Target, the Obg domain of the GTPase Obg from Photobacterium profundum: MKFVDEAVIRADAGDGGNGTVSFRTEKYVPRGGPDGGDGGDGGDVYLLADENVNTLIDFRFERFHAAERGENGRGGNCTGHRGEDKILTVPVGTRAIDEETGEVIADLTDHGVKVMVSKGGFHGLGNTRFKSSVNRAPRQKSMGSKGEIRHLRLELLLL

Starting design, an 85-residue minibinder: SIEAEFRAMSREDLIAYWQALLRELDAKLDAYEAELRARRAALGEDTERISEENFTPEDREAARRTRERLKGLARRLIIANRILQ

In silico complex, binder last:
Amino acid sequence: MKFVDEAVIRADAGDGGNGTVSFRTEKYVPRGGPDGGDGGDGGDVYLLADENVNTLIDFRFERFHAAERGENGRGGNCTGHRGEDKILTVPVGTRAIDEETGEVIADLTDHGVKVMVSKGGFHGLGNTRFKSSVNRAPRQKSMGSKGEIRHLRLELLLL
Amino acid sequence: SIEAEFRAMSREDLIAYWQALLRELDAKLDAYEAELRARRAALGEDTERISEENFTPEDREAARRTRERLKGLARRLIIANRILQ
Repeated sequence: MKFVDEAVIRADAGDGGNGTVSFRTEKYVPRGGPDGGDGGDGGDVYLLADENVNTLIDFRFERFHAAERGENGRGGNCTGHRGEDKILTVPVGTRAIDEETGEVIADLTDHGVKVMVSKGGFHGLGNTRFKSSVNRAPRQKSMGSKGEIRHLRLELLLL
Repeated sequence: SIEAEFRAMSREDLIAYWQALLRELDAKLDAYEAELRARRAALGEDTERISEENFTPEDREAARRTRERLKGLARRLIIANRILQ
């Protein structure tokens, strides 16, 4: 007979931040060159095995966990800050299963093992990236991509 | 003590008790979660991404009461879990 301390959670990685369209303010020039910065990457979600954690019970009380979105780019070629990662501490011996696919994503057998379970979105590009000899003041940018959303079954086998 | 009580039980009896406690905890948390989602839906709040970051004051109080109400059961589960390992 299999005994499993388990919890089902939702792990949302952060979206990437958007690039921006911006132009330098230059004296005596109606419109300066592009200076829109890129966005930051979204934060990832990790599981971290910790020998001092004995149960998954806290995950039964709070099932939604999210990493931080990457910030949008700003003018002055300022890159948006990367979103902060979310680190979920679990008992040593915890197994993580993608609830939708049934795939075992992680088997955290040793203290200190750290496994990514949701990948943050990639940053978007600011208009500075689109400058060329034929388009010296581009009005283009790109958007950040979505972070992964995963429903995870966390299992700790007791026998 | 709780630990002494559990160590005096046969392993088979402790497993059965642990399973019963787990079913009870799950049932009570499911009821709590359903009530939380219903209240948030009535207020137009997010019902999918509920965490401490977006708790209303009522959500925070309900969560506090629920954790307090269930803490004895949770403690018994943790102790039994440690002994069975």

The site combines a helical stretch of the target, which presents hydrophobic I57 and F61 beside charged D58 and R60, with strand residues including F3, D5, F64 and L158. Target loops contribute N54, T55, E62 and R63. The starting binder meets this surface with helix 2, helix 3 and the loop between them. All structures and binding outcomes described here are computational predictions, and none comes from an assay.

The N81Y candidate should bind the target less avidly than the starting design. Binder N81, in helix 3, hydrogen-bonds to the backbone of target N54 and rests against L158. The tyrosine variant cannot be placed reliably on the target, so its contacts are unknown. A bulky, rigid ring may be unable to fit where the small amide reaches the backbone. Asparagine stays.

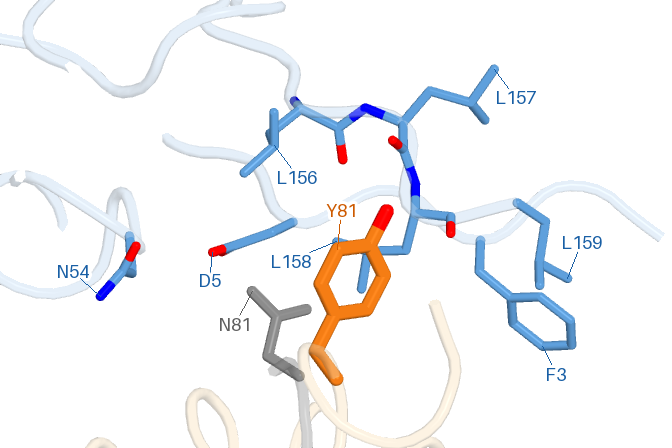
N81Y laid onto the earlier design's pose, with the old side chain in gray, the new one in orange and target residues, including D5, N54 and L158, in blue. These views use one predicted model apiece and draw its polar contacts as dashes; a bond that most other predictions lack is treated as absent in the text.

Judged against the starting design, the L29P variant's predicted hold on the target is far looser. Binder L29 lies in helix 2 against target R60 and F61, and no dependable binding arrangement emerges with proline there. Proline has less nonpolar reach and lacks the backbone NH that a helix needs, so it probably both removes the packing and distorts the helix. The replacement is dropped.

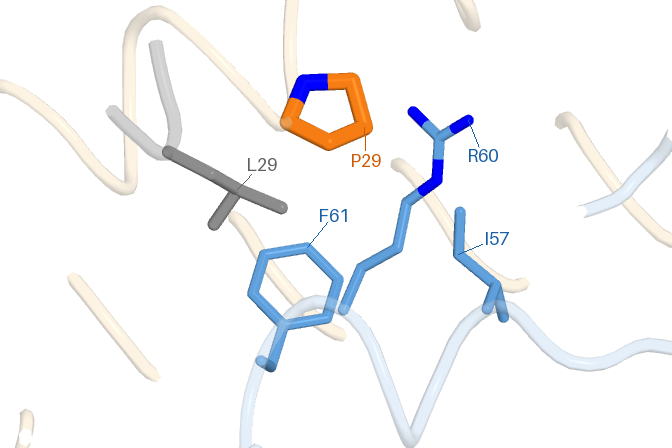
L29P, with target I57, R60 and F61.

The S51L candidate shows reduced binding in the prediction and is set aside. Binder S51 sits in the connecting loop and only grazes target E62 and F64, while the leucine variant's position on the target is uncertain. Such marginal contacts do not explain the loss, although the loop may rely on a small polar residue for its shape.

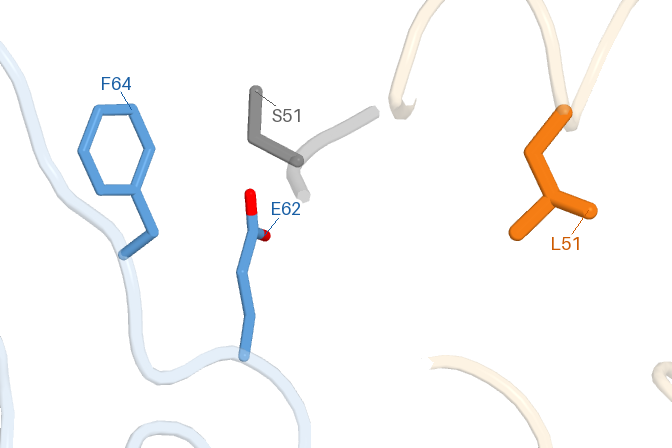
S51L laid onto the earlier design's pose, with target E62 and F64.

R49I, compared with the starting design, is predicted to reduce affinity for the target. Binder R49, also in the loop, lies against target F64 but brings its positive charge close to target R10. Removing that repulsion might seem helpful, yet the isoleucine variant yields no trustworthy complex. The long, flexible arginine may suit this loop better than a short, branched side chain, and it is retained.

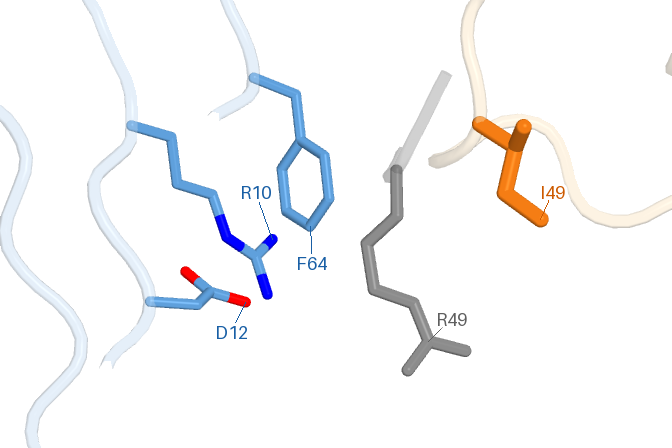
R49I laid onto the earlier design's pose, with target R10, D12 and F64.

With R49N/S51A on the binder, predicted binding is down against the starting design. Both loop side chains become smaller, and the variant has no well-defined placement in which to follow their former contacts with target F64 and E62. Neither replacement can be blamed alone, though the result agrees with the single replacements at these positions. The starting design remains the best so far.

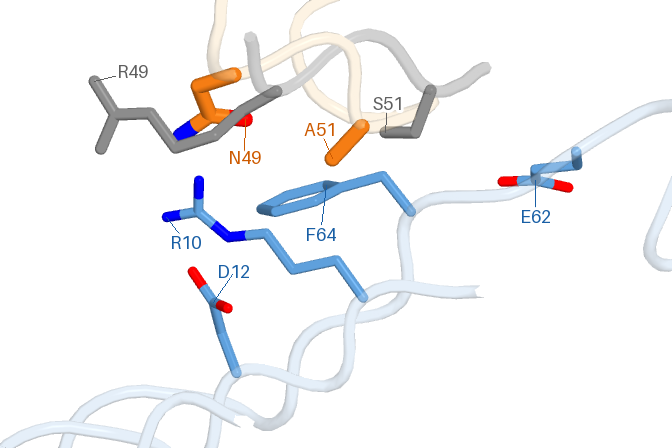
R49N/S51A, with target R10, D12, E62 and F64.

The E33Y candidate should bind the target far more avidly than the starting design. Binder E33, in helix 2, forms a salt bridge with target R63. Tyrosine instead lies against R63 and hydrogen-bonds to the backbone of target F61. Elsewhere, binder L25 gains contact with target F61 and binder R49 with target R10, while binder E52 loses its backbone hydrogen bond to target E62 and binder I78 leaves target T55. The ring probably offers the arginine a broad surface while holding its hydroxyl within reach of the backbone, a combination that appears to outweigh the charge pair. E33Y is carried forward.

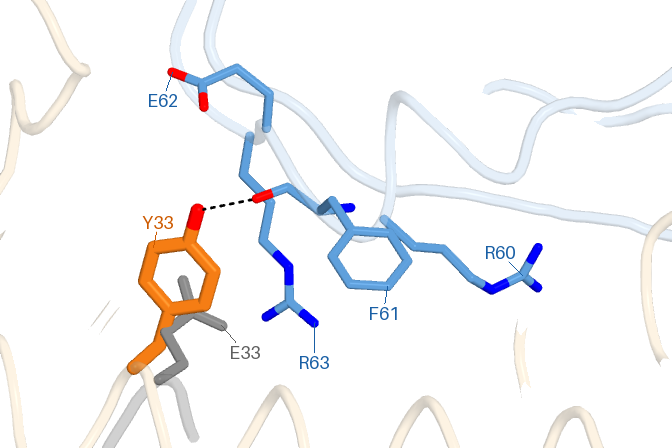
E33Y, with target R60, F61, E62 and R63.

Judged against the best design so far, the Y33D variant's modelled hold is much looser. Aspartate keeps neither the hydrogen bond to target F61 nor the packing against R63 and finds no lasting partner, and binder L25 also loses target I57. Although it restores the original negative charge, aspartate is shorter than glutamate or tyrosine, which suggests that this position requires reach. Tyrosine stays.

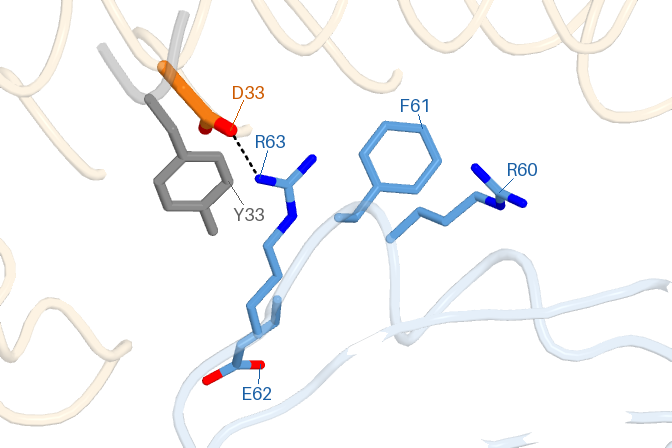
Y33D, with target R60, F61, E62 and R63.

The N81Q candidate shows improved computed binding. Glutamine preserves the hydrogen bond that asparagine makes to the backbone of target N54, adds one to target D5, and sits against D5 and L158, although binder L77 loses its packing against target I57. The extra methylene plausibly lets the amide span N54 and D5 without the bulk of the tyrosine tried earlier. N81Q joins E33Y in the best design so far.

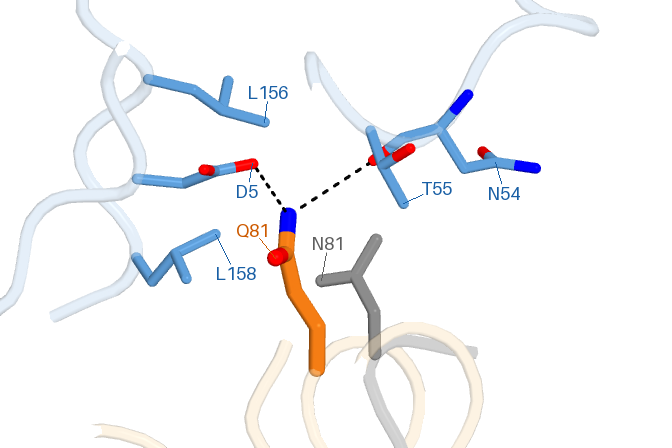
N81Q, with target D5, N54 and L158.

I78Y, compared with the best design so far, is predicted to reduce affinity. In that design, binder I78 in helix 3 touches target T55 and I57, whereas tyrosine touches only T55. Binder A74 and L77 gain contact with target F61 and I57, respectively, but binder L25 loses I57. The larger ring seems to rearrange the packing around I57 unfavorably, and isoleucine is kept.

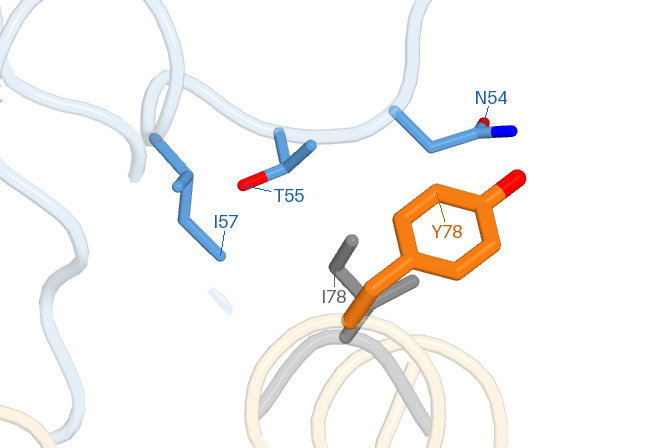
I78Y, with target N54, T55 and I57.

With I50L/L77I on the binder, expected binding is up against the best design so far. In the binder loop, I50 only brushes target F64, whereas L50 settles against it. In helix 3, L77 makes glancing contact with target I57, whereas I77 packs against it. Target F64 also gains binder Y33, while binder R49 withdraws from both F64 and target R10. Binder L22 now meets target R60, and binder R11 hydrogen-bonds to the backbone of target L159. Each replacement changes branching without changing size, so a better fit of shapes is the likely cause, but their contributions cannot be separated. Both are carried forward.

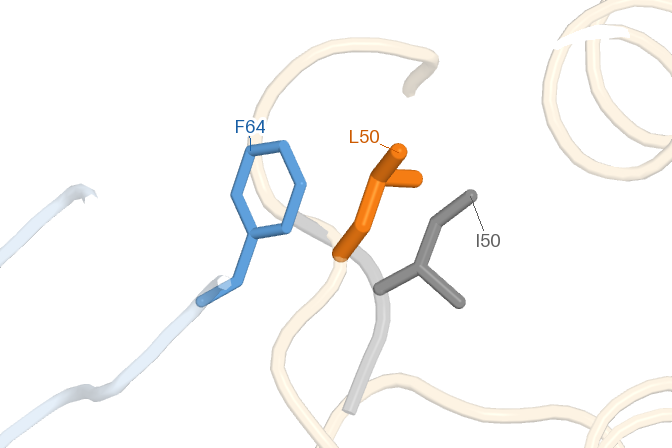
I50L, with target F64.

The Q81L candidate should bind much less avidly than the best design so far. Leucine lies against target T55 and L158 but cannot make glutamine's hydrogen bonds to D5 and the N54 backbone. Farther away, binder Y33 loses a hydrogen bond to the backbone of target R63, and binder R49 replaces Y33 and L50 on target F64. Taken with the other residues tried at position 81, this suggests that nonpolar packing cannot substitute for a well-placed amide. Glutamine stays.

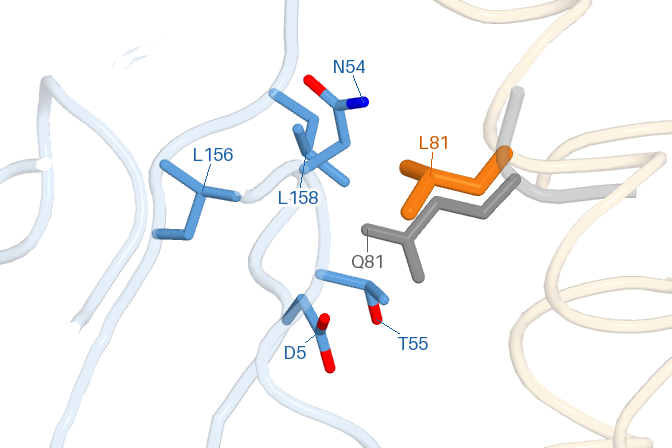
Q81L, with target D5, N54, T55 and L158.

Judged against the best design so far, the D26E/E48S variant's predicted hold is far looser. Binder position 26, in helix 2, forms a salt bridge with target R60 as either aspartate or glutamate. Binder loop residue E48 skims target R10 and F64, and serine skims only R10. These small differences do not account for so large a drop. Packing is also lost between binder W18, L22 and S51 and target D5, R60 and F64, respectively, which may reflect a wider shift caused by either replacement or both. Neither is kept.

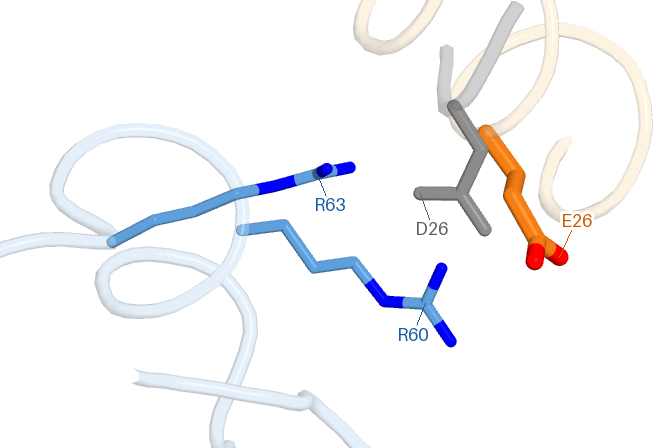
D26E, with target R60 and R63.

The L25A/E48R candidate shows sharply reduced binding in the prediction and is discarded. Binder L25, in helix 2, covers target I57 and F61, while binder E48 lies at the fringe of the site near target R10 and F64. No reliable complex is obtained for the variant. Alanine could leave a gap over the hydrophobic patch, and arginine could be repelled by R10, but the two effects are not isolated.

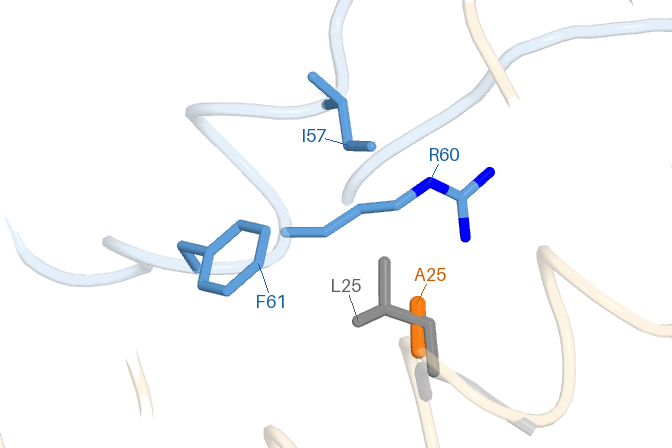
L25A laid onto the earlier design's pose, with target I57, R60 and F61.

W18R, compared with the best design so far, is predicted to roughly preserve affinity. Binder W18, in helix 2, rests on target F3, D5 and L158. Of these, arginine keeps only F3, but it adds a hydrogen bond to the backbone of target V4. Binder I15 loses its contact with F3. The new polar interaction may offset the lost packing, and with no clear advantage the replacement is not adopted.

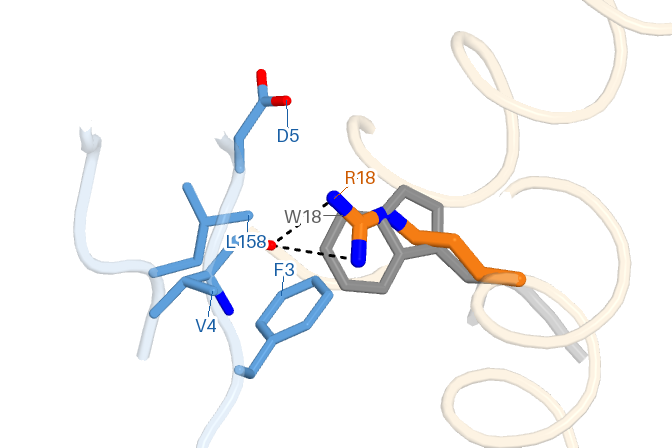
W18R, with target F3, V4, D5 and L158.

With R67P on the binder, computed binding falls far below that of the best design so far. Binder R67, in helix 3, forms a salt bridge with target D58 and lies along F61, whereas proline makes no persistent contact. Binder Y33 also loses its hydrogen bond to the backbone of target R63, and binder Y33 and L50 give way to R49 on target F64. As at position 29, proline probably disturbs the helix in addition to removing a useful side chain. Arginine stays.

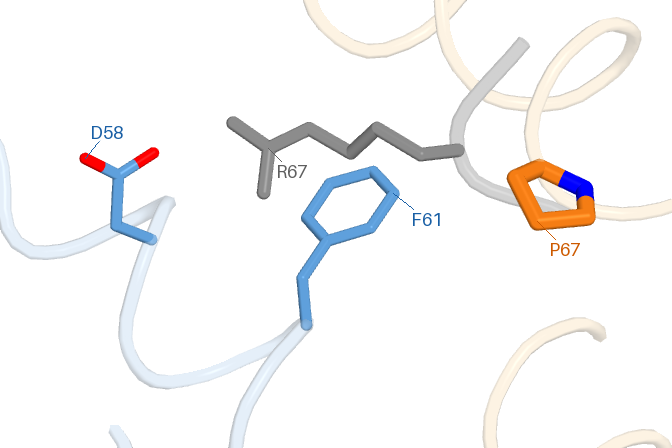
R67P, with target D58 and F61.

The best design overall carries E33Y/I50L/L77I/N81Q. It is predicted to bind far better than the starting design, and its interface is modelled with confidence.

Final sequence: SIEAEFRAMSREDLIAYWQALLRELDAKLDAYYAELRARRAALGEDTERLSEENFTPEDREAARRTRERLKGLARRIIIAQRILQ

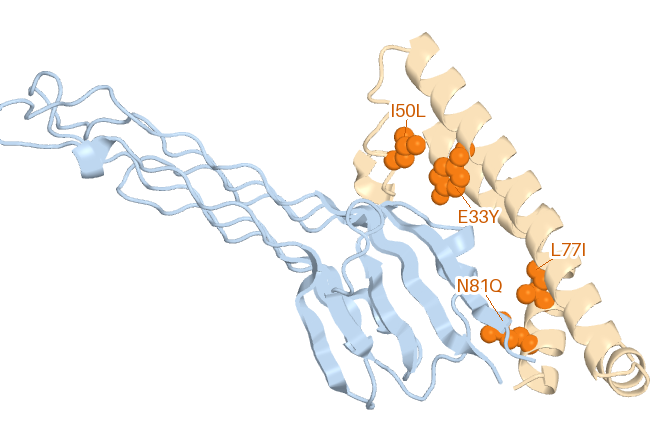
The whole final complex, with the target in pale blue, the binder in pale orange and the side chains of E33Y/I50L/L77I/N81Q as orange spheres.

For this target, the predictions favor two intact helices that cover target I57 and F61 with aliphatic side chains, supplied here by binder L25, L29, L70, A74, I77 and I78. Complementary charges border this patch, with binder D26, D30 and R67 pairing with target R60, R63 and D58, respectively. Binder position 33 does best with tyrosine, which packs against target R63 and F64 and hydrogen-bonds to the nearby backbone. Position 81 does best with glutamine, whose amide reaches both target D5 and the N54 backbone. Leucine at binder position 50, against target F64, is favored jointly with isoleucine at 77, and position 18 accepts either tryptophan or arginine against target F3.

The predictions disfavor proline at helical binder positions 29 and 67, a short acid at 33, tyrosine at 78 or 81, and a purely nonpolar side chain at 81. They also argue against D26E/E48S and L25A/E48R as pairs, and for keeping binder R49 and S51, since every candidate that alters them fares worse despite their modest contacts with the target.